# Nanobody mutations at a site on Pristionchus major sperm protein

A methionine on a short helix of the target, major sperm protein from the nematode Pristionchus, lay between the CDR1, CDR2 and CDR3 loops of a designed nanobody. Structures and binding outcomes alike were computer predictions, and none was measured.

Target sequence: MAVRKIPTKGNKPGEPPFKLELDTKDVLNMKWEKNMGSTFTDIKMTNQFDEFHTFKVKCTDNNIFRVRPPMGAIDPKTSVNIRVIQHAQERPPNNKHFVAILHMKCTAADAKKRDFKMQVWRPDSKPEGVIRIPIVFVDAVNPTGPSAPSAPAPADLQSTVAPTVKQ

Starting nanobody: EVQLVESGGGLVQPGGSLRLSCAASGRNFSKLIMGWFRQAPGKGRELVASIIDIDGDAYYPDSVEGRFTISRDNAKRMVYLQMNSLRAEDTAVYYCAAGEISDSGEKTFYWGQGTQVTVSS

The two are predicted to dock like this:
Amino acid sequence: MAVRKIPTKGNKPGEPPFKLELDTKDVLNMKWEKNMGSTFTDIKMTNQFDEFHTFKVKCTDNNIFRVRPPMGAIDPKTSVNIRVIQHAQERPPNNKHFVAILHMKCTAADAKKRDFKMQVWRPDSKPEGVIRIPIVFVDAVNPTGPSAPSAPAPADLQSTVAPTVKQ
Amino acid sequence: EVQLVESGGGLVQPGGSLRLSCAASGRNFSKLIMGWFRQAPGKGRELVASIIDIDGDAYYPDSVEGRFTISRDNAKRMVYLQMNSLRAEDTAVYYCAAGEISDSGEKTFYWGQGTQVTVSS
Repeated sequence: MAVRKIPTKGNKPGEPPFKLELDTKDVLNMKWEKNMGSTFTDIKMTNQFDEFHTFKVKCTDNNIFRVRPPMGAIDPKTSVNIRVIQHAQERPPNNKHFVAILHMKCTAADAKKRDFKMQVWRPDSKPEGVIRIPIVFVDAVNPTGPSAPSAPAPADLQSTVAPTVKQ
Repeated sequence: EVQLVESGGGLVQPGGSLRLSCAASGRNFSKLIMGWFRQAPGKGRELVASIIDIDGDAYYPDSVEGRFTISRDNAKRMVYLQMNSLRAEDTAVYYCAAGEISDSGEKTFYWGQGTQVTVSS
């Protein structure tokens, strides 16, 4: 599915296209399961260039989403993992949310700084690439085969097929 | 396979504190969503806390928010529930739980045997 098939915000006028590699570009599928509380999905981002890059990640609603790490550096020819976490009390709508990732070149010295936000990303910084990836919530489903041994789930969970383990 | 063993339950006065521990065995502990459920007599089992990783990505329902704290130690394969300001309605069997969702979207839960917490004056 192309990135634009679900109604989402695209790049603003003047924003350059994203240039690092991502293992997901079209949609970020987040699983929904109320009885796990928070869930997460990982994005692998690869800096295929010979320069260091810095990145910053934003989500549409900080009351629903958290990102780990929210910013950082990527060495030349390496990858980083970005974890997108949701902790909504109720299932969010599928047509409203996205993850934005911004990147730009930085020096090796910048990549080593401990206070990355104040020293590299400023309000007037010009990203060299921007992408907005829509978030789609997909309900987790019960397994089709045998489950691992566990205590019986309460009726209000109705989410596990588990044999009873007597102790 | 994941096995979970709880400890730390007991009798405590209202307003008191108690710390539950859960030892996990099996592979892939760091990929599991860990949590605590409770089941009071005559009621269904309800989620009281869950945590994705050690940097504070915890979830709490309103009934325990501010009073209970979940934490995990991936190196020791332990999960903890610190329960403060305990009330009589917190009396329940508390279960350690682990959850995972496969790449295909299938969910699996693993449960401990439970530990009793009784809050009474």

Residues were numbered sequentially along each chain, without an antibody scheme. The methionine, target M36, was contacted by binder I33, S50, I101 and F109. On one side, CDR2 met target R68 and R83, and on the other, CDR3 followed the target loop from A140 to T144. Each mutant was compared with the working design, the best sequence up to that point.

## I101N/G105E

The I101N/G105E mutant was predicted to bind far worse than the starting design. In CDR3, I101 had packed against target K31, M36 and A140, while G105 had shared a backbone hydrogen bond with target V141. The mutant could not be placed reliably. A polar amide may have suited the M36 contact poorly, or glutamate may have strained the loop.

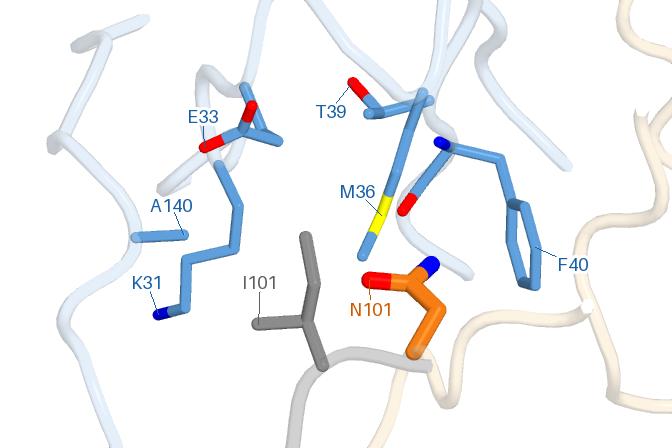
I101N overlaid on the earlier pose near target K31, M36 and A140, with the old side chain gray, the new one orange and target residues blue. Dashes in these pictures mark polar contacts in a single prediction; some don't hold up in repeat predictions, and the text doesn't count them.

## Y59N/G105W

Predicted binding also fell sharply with Y59N/G105W, which had no dependable pose. In CDR2, Y59 had rested against target G37, H87 and Q89 and hydrogen-bonded to Q89. Asparagine was probably too short to cover that surface, while tryptophan may have crowded the backbone pairing with target V141.

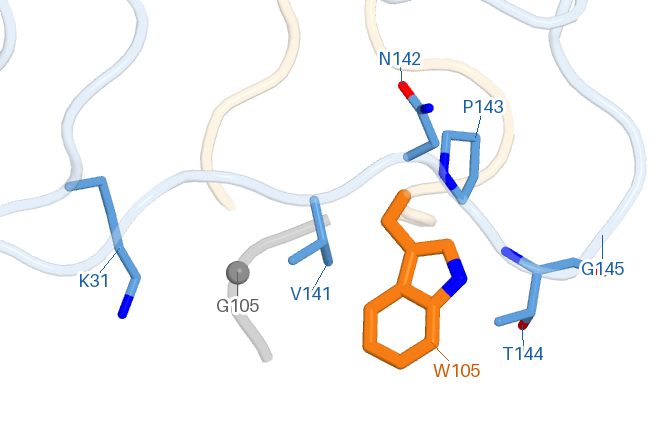
G105W overlaid on the earlier pose beside target V141 to G145.

## G105V/K107N

G105V/K107N was predicted to bind much worse. K107 had lain along target A140 to N142, formed a salt bridge with target E33 and, like G105, paired with the V141 backbone. No clear arrangement emerged for the mutant. Asparagine removed the charge and valine restricted the backbone, either of which could have loosened CDR3.

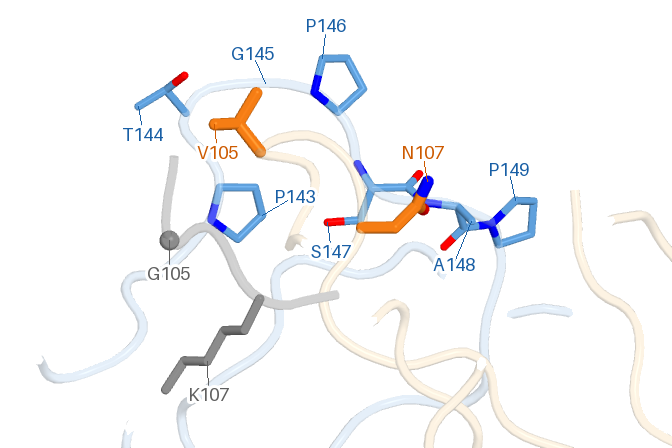
G105V/K107N overlaid on the earlier pose with target P143 to P149.

## G105N/K107F

With G105N/K107F, the prediction was again far worse binding. Phenylalanine offered packing surface but could not replace the salt bridge to target E33. Asparagine tolerates some glycine-like backbone shapes, yet the pair gave no trustworthy pose. Neither mutation could be blamed separately.

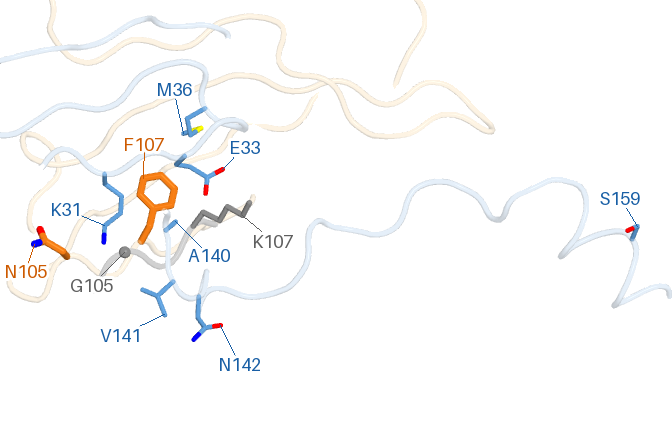
G105N/K107F with target E33, A140, V141 and N142.

## G56D/F109Y

G56D/F109Y was expected to bind far worse, despite its modest chemical changes. G56 in CDR2 had only grazed target R66, while F109 in CDR3 had packed against target E33, N35 and M36. The mutant's position was uncertain. The added hydroxyl may have fitted poorly, or CDR2 may have needed glycine's flexibility.

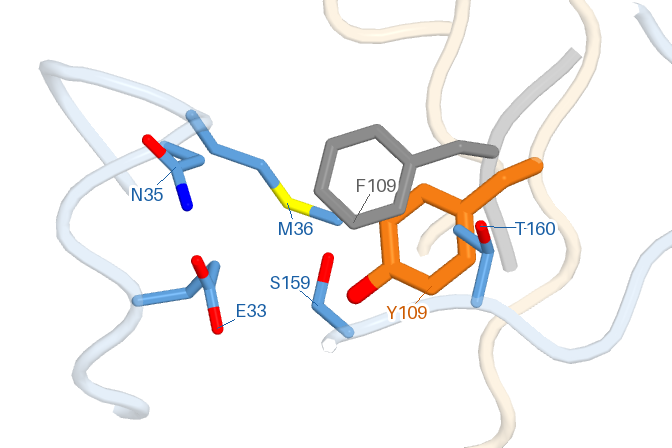
F109Y overlaid on the earlier pose near target E33, N35 and M36.

## D53N/D55L

A large loss of predicted binding accompanied D53N/D55L. In CDR2, D53 had formed a salt bridge with target R83, and D55 had both packed and paired its charge with target R68. No reliable complex was found. Removing both charges beside these arginines was a plausible cause, but did not show that either was essential alone.

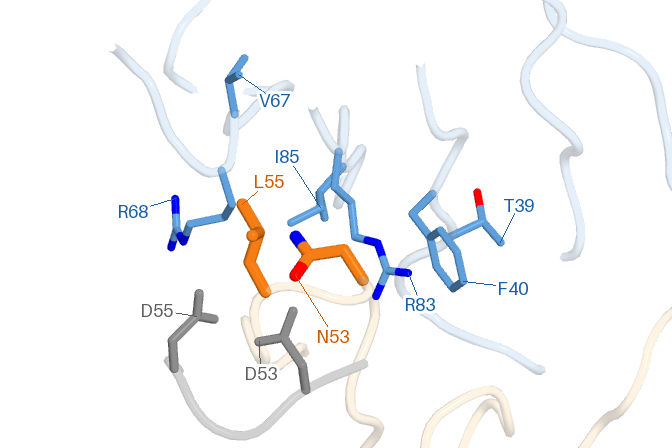
D53N/D55L overlaid on the earlier pose near target R68, R83 and I85.

## E106Y/F109V

The CDR3 mutant E106Y/F109V was predicted to bind far worse and lacked a convincing pose. E106 had lain against target P143 and hydrogen-bonded to T144, a geometry tyrosine may not have reproduced. Valine, being smaller than F109, probably covered less of target N35 and M36.

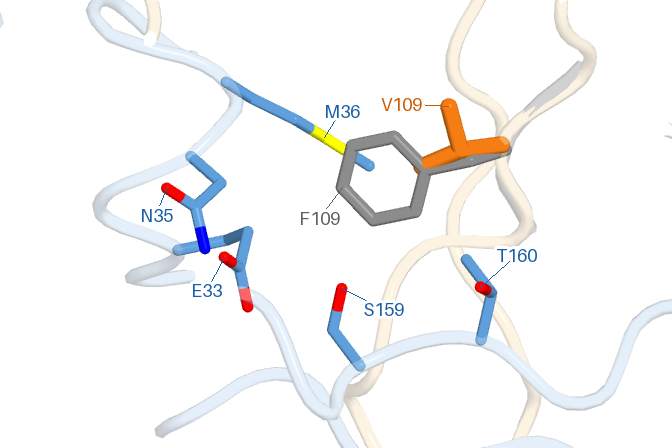
F109V overlaid on the earlier pose beside target E33, N35 and M36.

## Y59R/E100V

For Y59R/E100V, modelled binding was much worse, and the placement was unresolved. Arginine could donate hydrogen bonds but lacked the ring that Y59 had set against target G37, H87 and Q89. E100 in CDR3 had only brushed target M36, making the tyrosine the likelier loss, although this was not isolated.

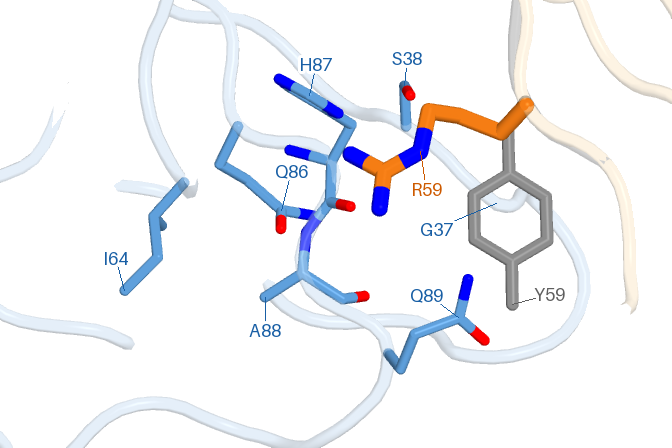
Y59R overlaid on the earlier pose near target G37, H87 and Q89.

## D55Y/E100D

D55Y/E100D was predicted to bind far worse. Tyrosine removed the salt bridge from D55 to target R68, though a ring can still pack against arginine. Aspartate shortened a side chain with only marginal contact to target M36. Without a credible pose, the contacts could not establish the cause.

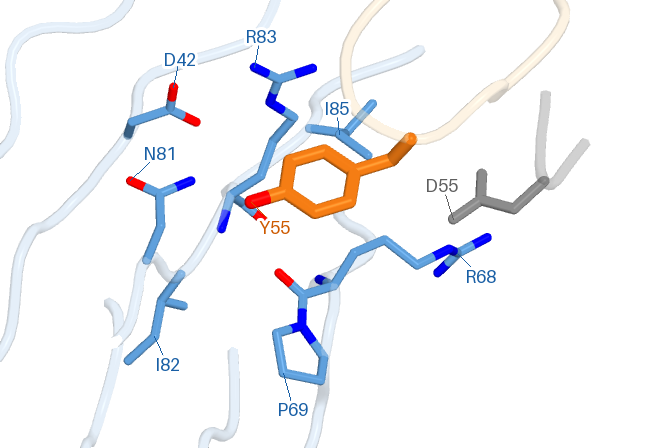
D55Y overlaid on the earlier pose near target R68, R83 and I85.

## D57K/G105P

Much worse binding was predicted for D57K/G105P, which had no settled pose. D57 had formed a salt bridge with target R68 and packed on I85, so lysine probably brought repulsion to this basic patch. Proline, rigid and lacking a backbone NH, may have disrupted the pairing with target V141. The starting sequence remained the working design.

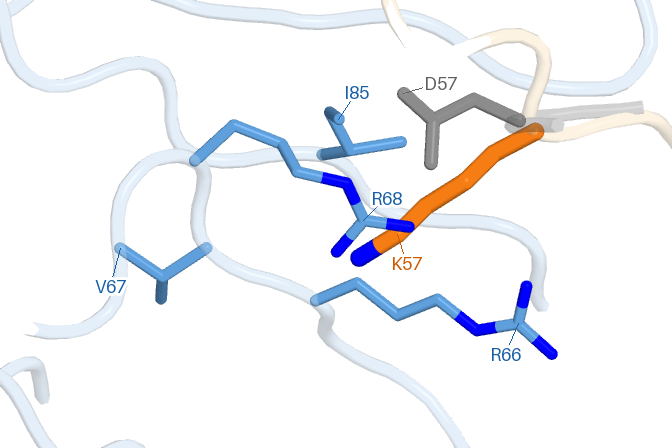
D57K overlaid on the earlier pose beside target R66, R68 and I85.

## I52V/E100Y

I52V/E100Y was predicted to bind better and became the working design. In CDR2, V52 kept the packing of I52 against target S38, T39 and F40 and added I85. Y100, like the glutamate before it, made only glancing contact with target M36.

In CDR1, S30 gained a backbone hydrogen bond to target R83, and I33 gained packing on target F40. Binder D57 exchanged its salt bridge to R68 for one to R66 and left I85, while binder D53 lost its bridge to R83. The smaller valine may have let the loops settle differently, but its contribution was not separated from that of Y100.

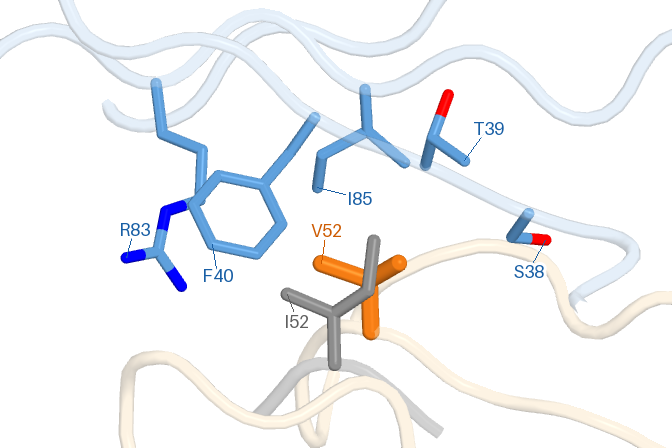
I52V with target S38, T39, F40, R83 and I85.

## I54D/D55Y

Adding I54D/D55Y gave better predicted binding, and both mutations were carried forward. Position 54 had no persistent target contact as either residue. In the working design, D55 had packed on target R68 and made a backbone hydrogen bond to it, and Y55 kept only the packing. Binder V52 gained a backbone hydrogen bond to target R83, and D57 recovered its salt bridge to target R68. Hydrogen bonds from binder D57 to target H87 and from binder E106 to the target T144 backbone were lost.

D55Y had fared badly alongside E100D, so its effect appeared to depend on context. Here D54 preserved the loop's net negative charge, which may have accommodated the tyrosine, although the background also differed at positions 52 and 100.

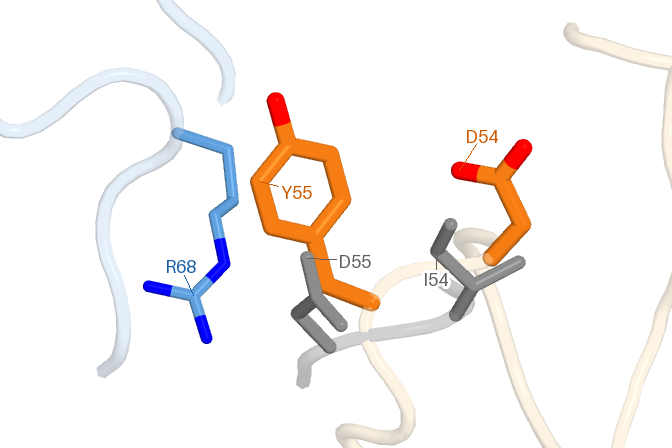
I54D/D55Y with target R68.

## I101V/G105R

Against this working design, I101V/G105R was predicted to bind far worse and could not be positioned with confidence. Valine may have weakened the packing of I101 on target K31, M36 and A140. Arginine replaced the glycine paired with target V141. The recurring losses suggested that position 105 tolerated side chains poorly, although it was never mutated alone.

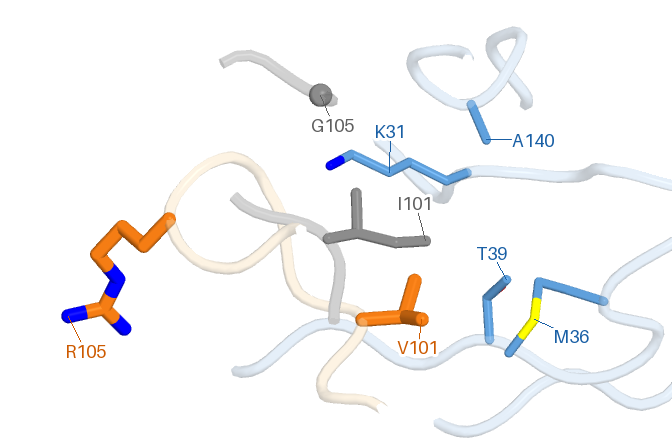
I101V/G105R with target K31, M36, T39 and A140.

## S30E/T108Y

Predicted binding was far worse for S30E/T108Y. S30 had reached target R83 through a backbone hydrogen bond, and T108 in CDR3 had packed on target P149. Glutamate near arginine and tyrosine near proline were both chemically reasonable, so the old contacts did not explain the result, and no dependable new pose was obtained.

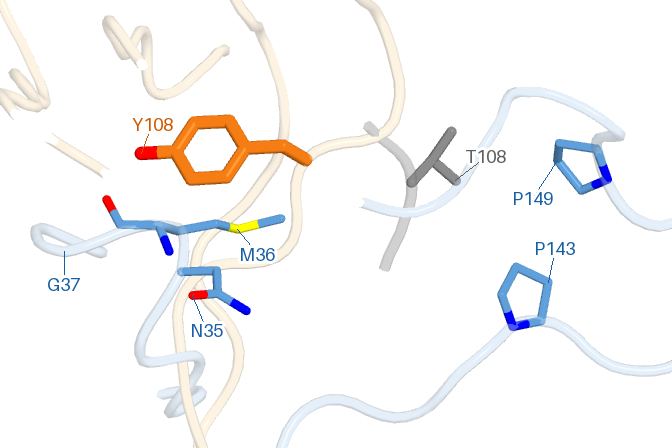
T108Y overlaid on the earlier pose near target M36, P143 and P149.

## S50K/Y59I

S50K/Y59I was predicted to bind much worse, with no well-defined complex. S50 in CDR2 had hydrogen-bonded to the backbone of target M36 and S38, where a long, charged lysine probably did not fit. Isoleucine lacked both the ring and the hydroxyl that Y59 had presented to target G37, H87 and Q89.

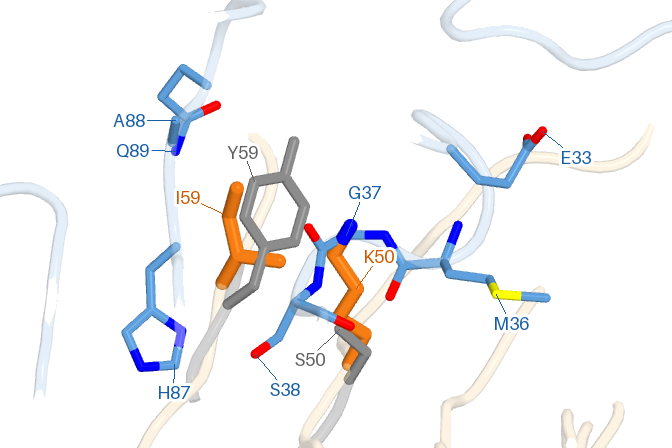
S50K/Y59I overlaid on the earlier pose near target M36, S38, H87 and Q89.

## The resulting design

The best design carried I52V/I54D/D55Y/E100Y. It was predicted to bind far better than the start, although its modelled interface was only moderately certain.

Final nanobody: EVQLVESGGGLVQPGGSLRLSCAASGRNFSKLIMGWFRQAPGKGRELVASIVDDYGDAYYPDSVEGRFTISRDNAKRMVYLQMNSLRAEDTAVYYCAAGYISDSGEKTFYWGQGTQVTVSS

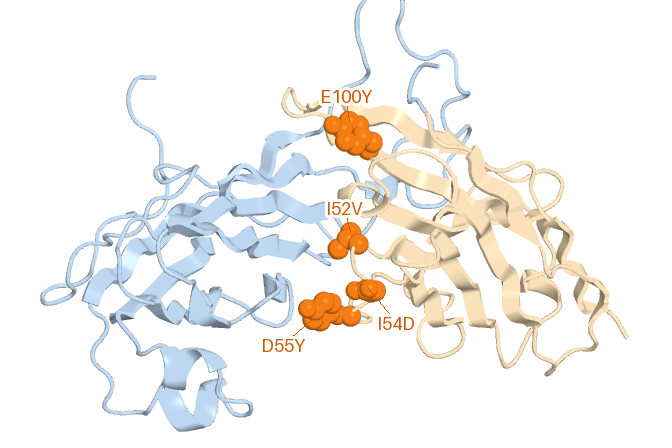
The final complex, with the target pale blue, the binder pale orange and side chains that differ from the start as orange spheres.

## What the predictions favored

Because mutations came in pairs, these preferences were inferences. Around target M36, the predictions favored hydrophobic binder residues, as in I33, I101 and F109, with a small hydrogen-bonding serine at 50. Along target V141, they favored glycine at 105, a glutamate at 106 to reach target T144, and a lysine at 107 to pair with target E33. Tyrosine at 59 suited target G37, H87 and Q89.

At target R66, R68 and R83, the predictions favored an acidic CDR2, with D57 bridging R66 and R68. A compact valine at 52 suited target F40 and I85, and tyrosine at 55 was accommodated against R68 in a design that also carried D54. The changes to avoid were replacing G105, Y59 or F109, removing the charge of K107, shrinking I101, and stripping negative charge from CDR2 or adding positive charge to it.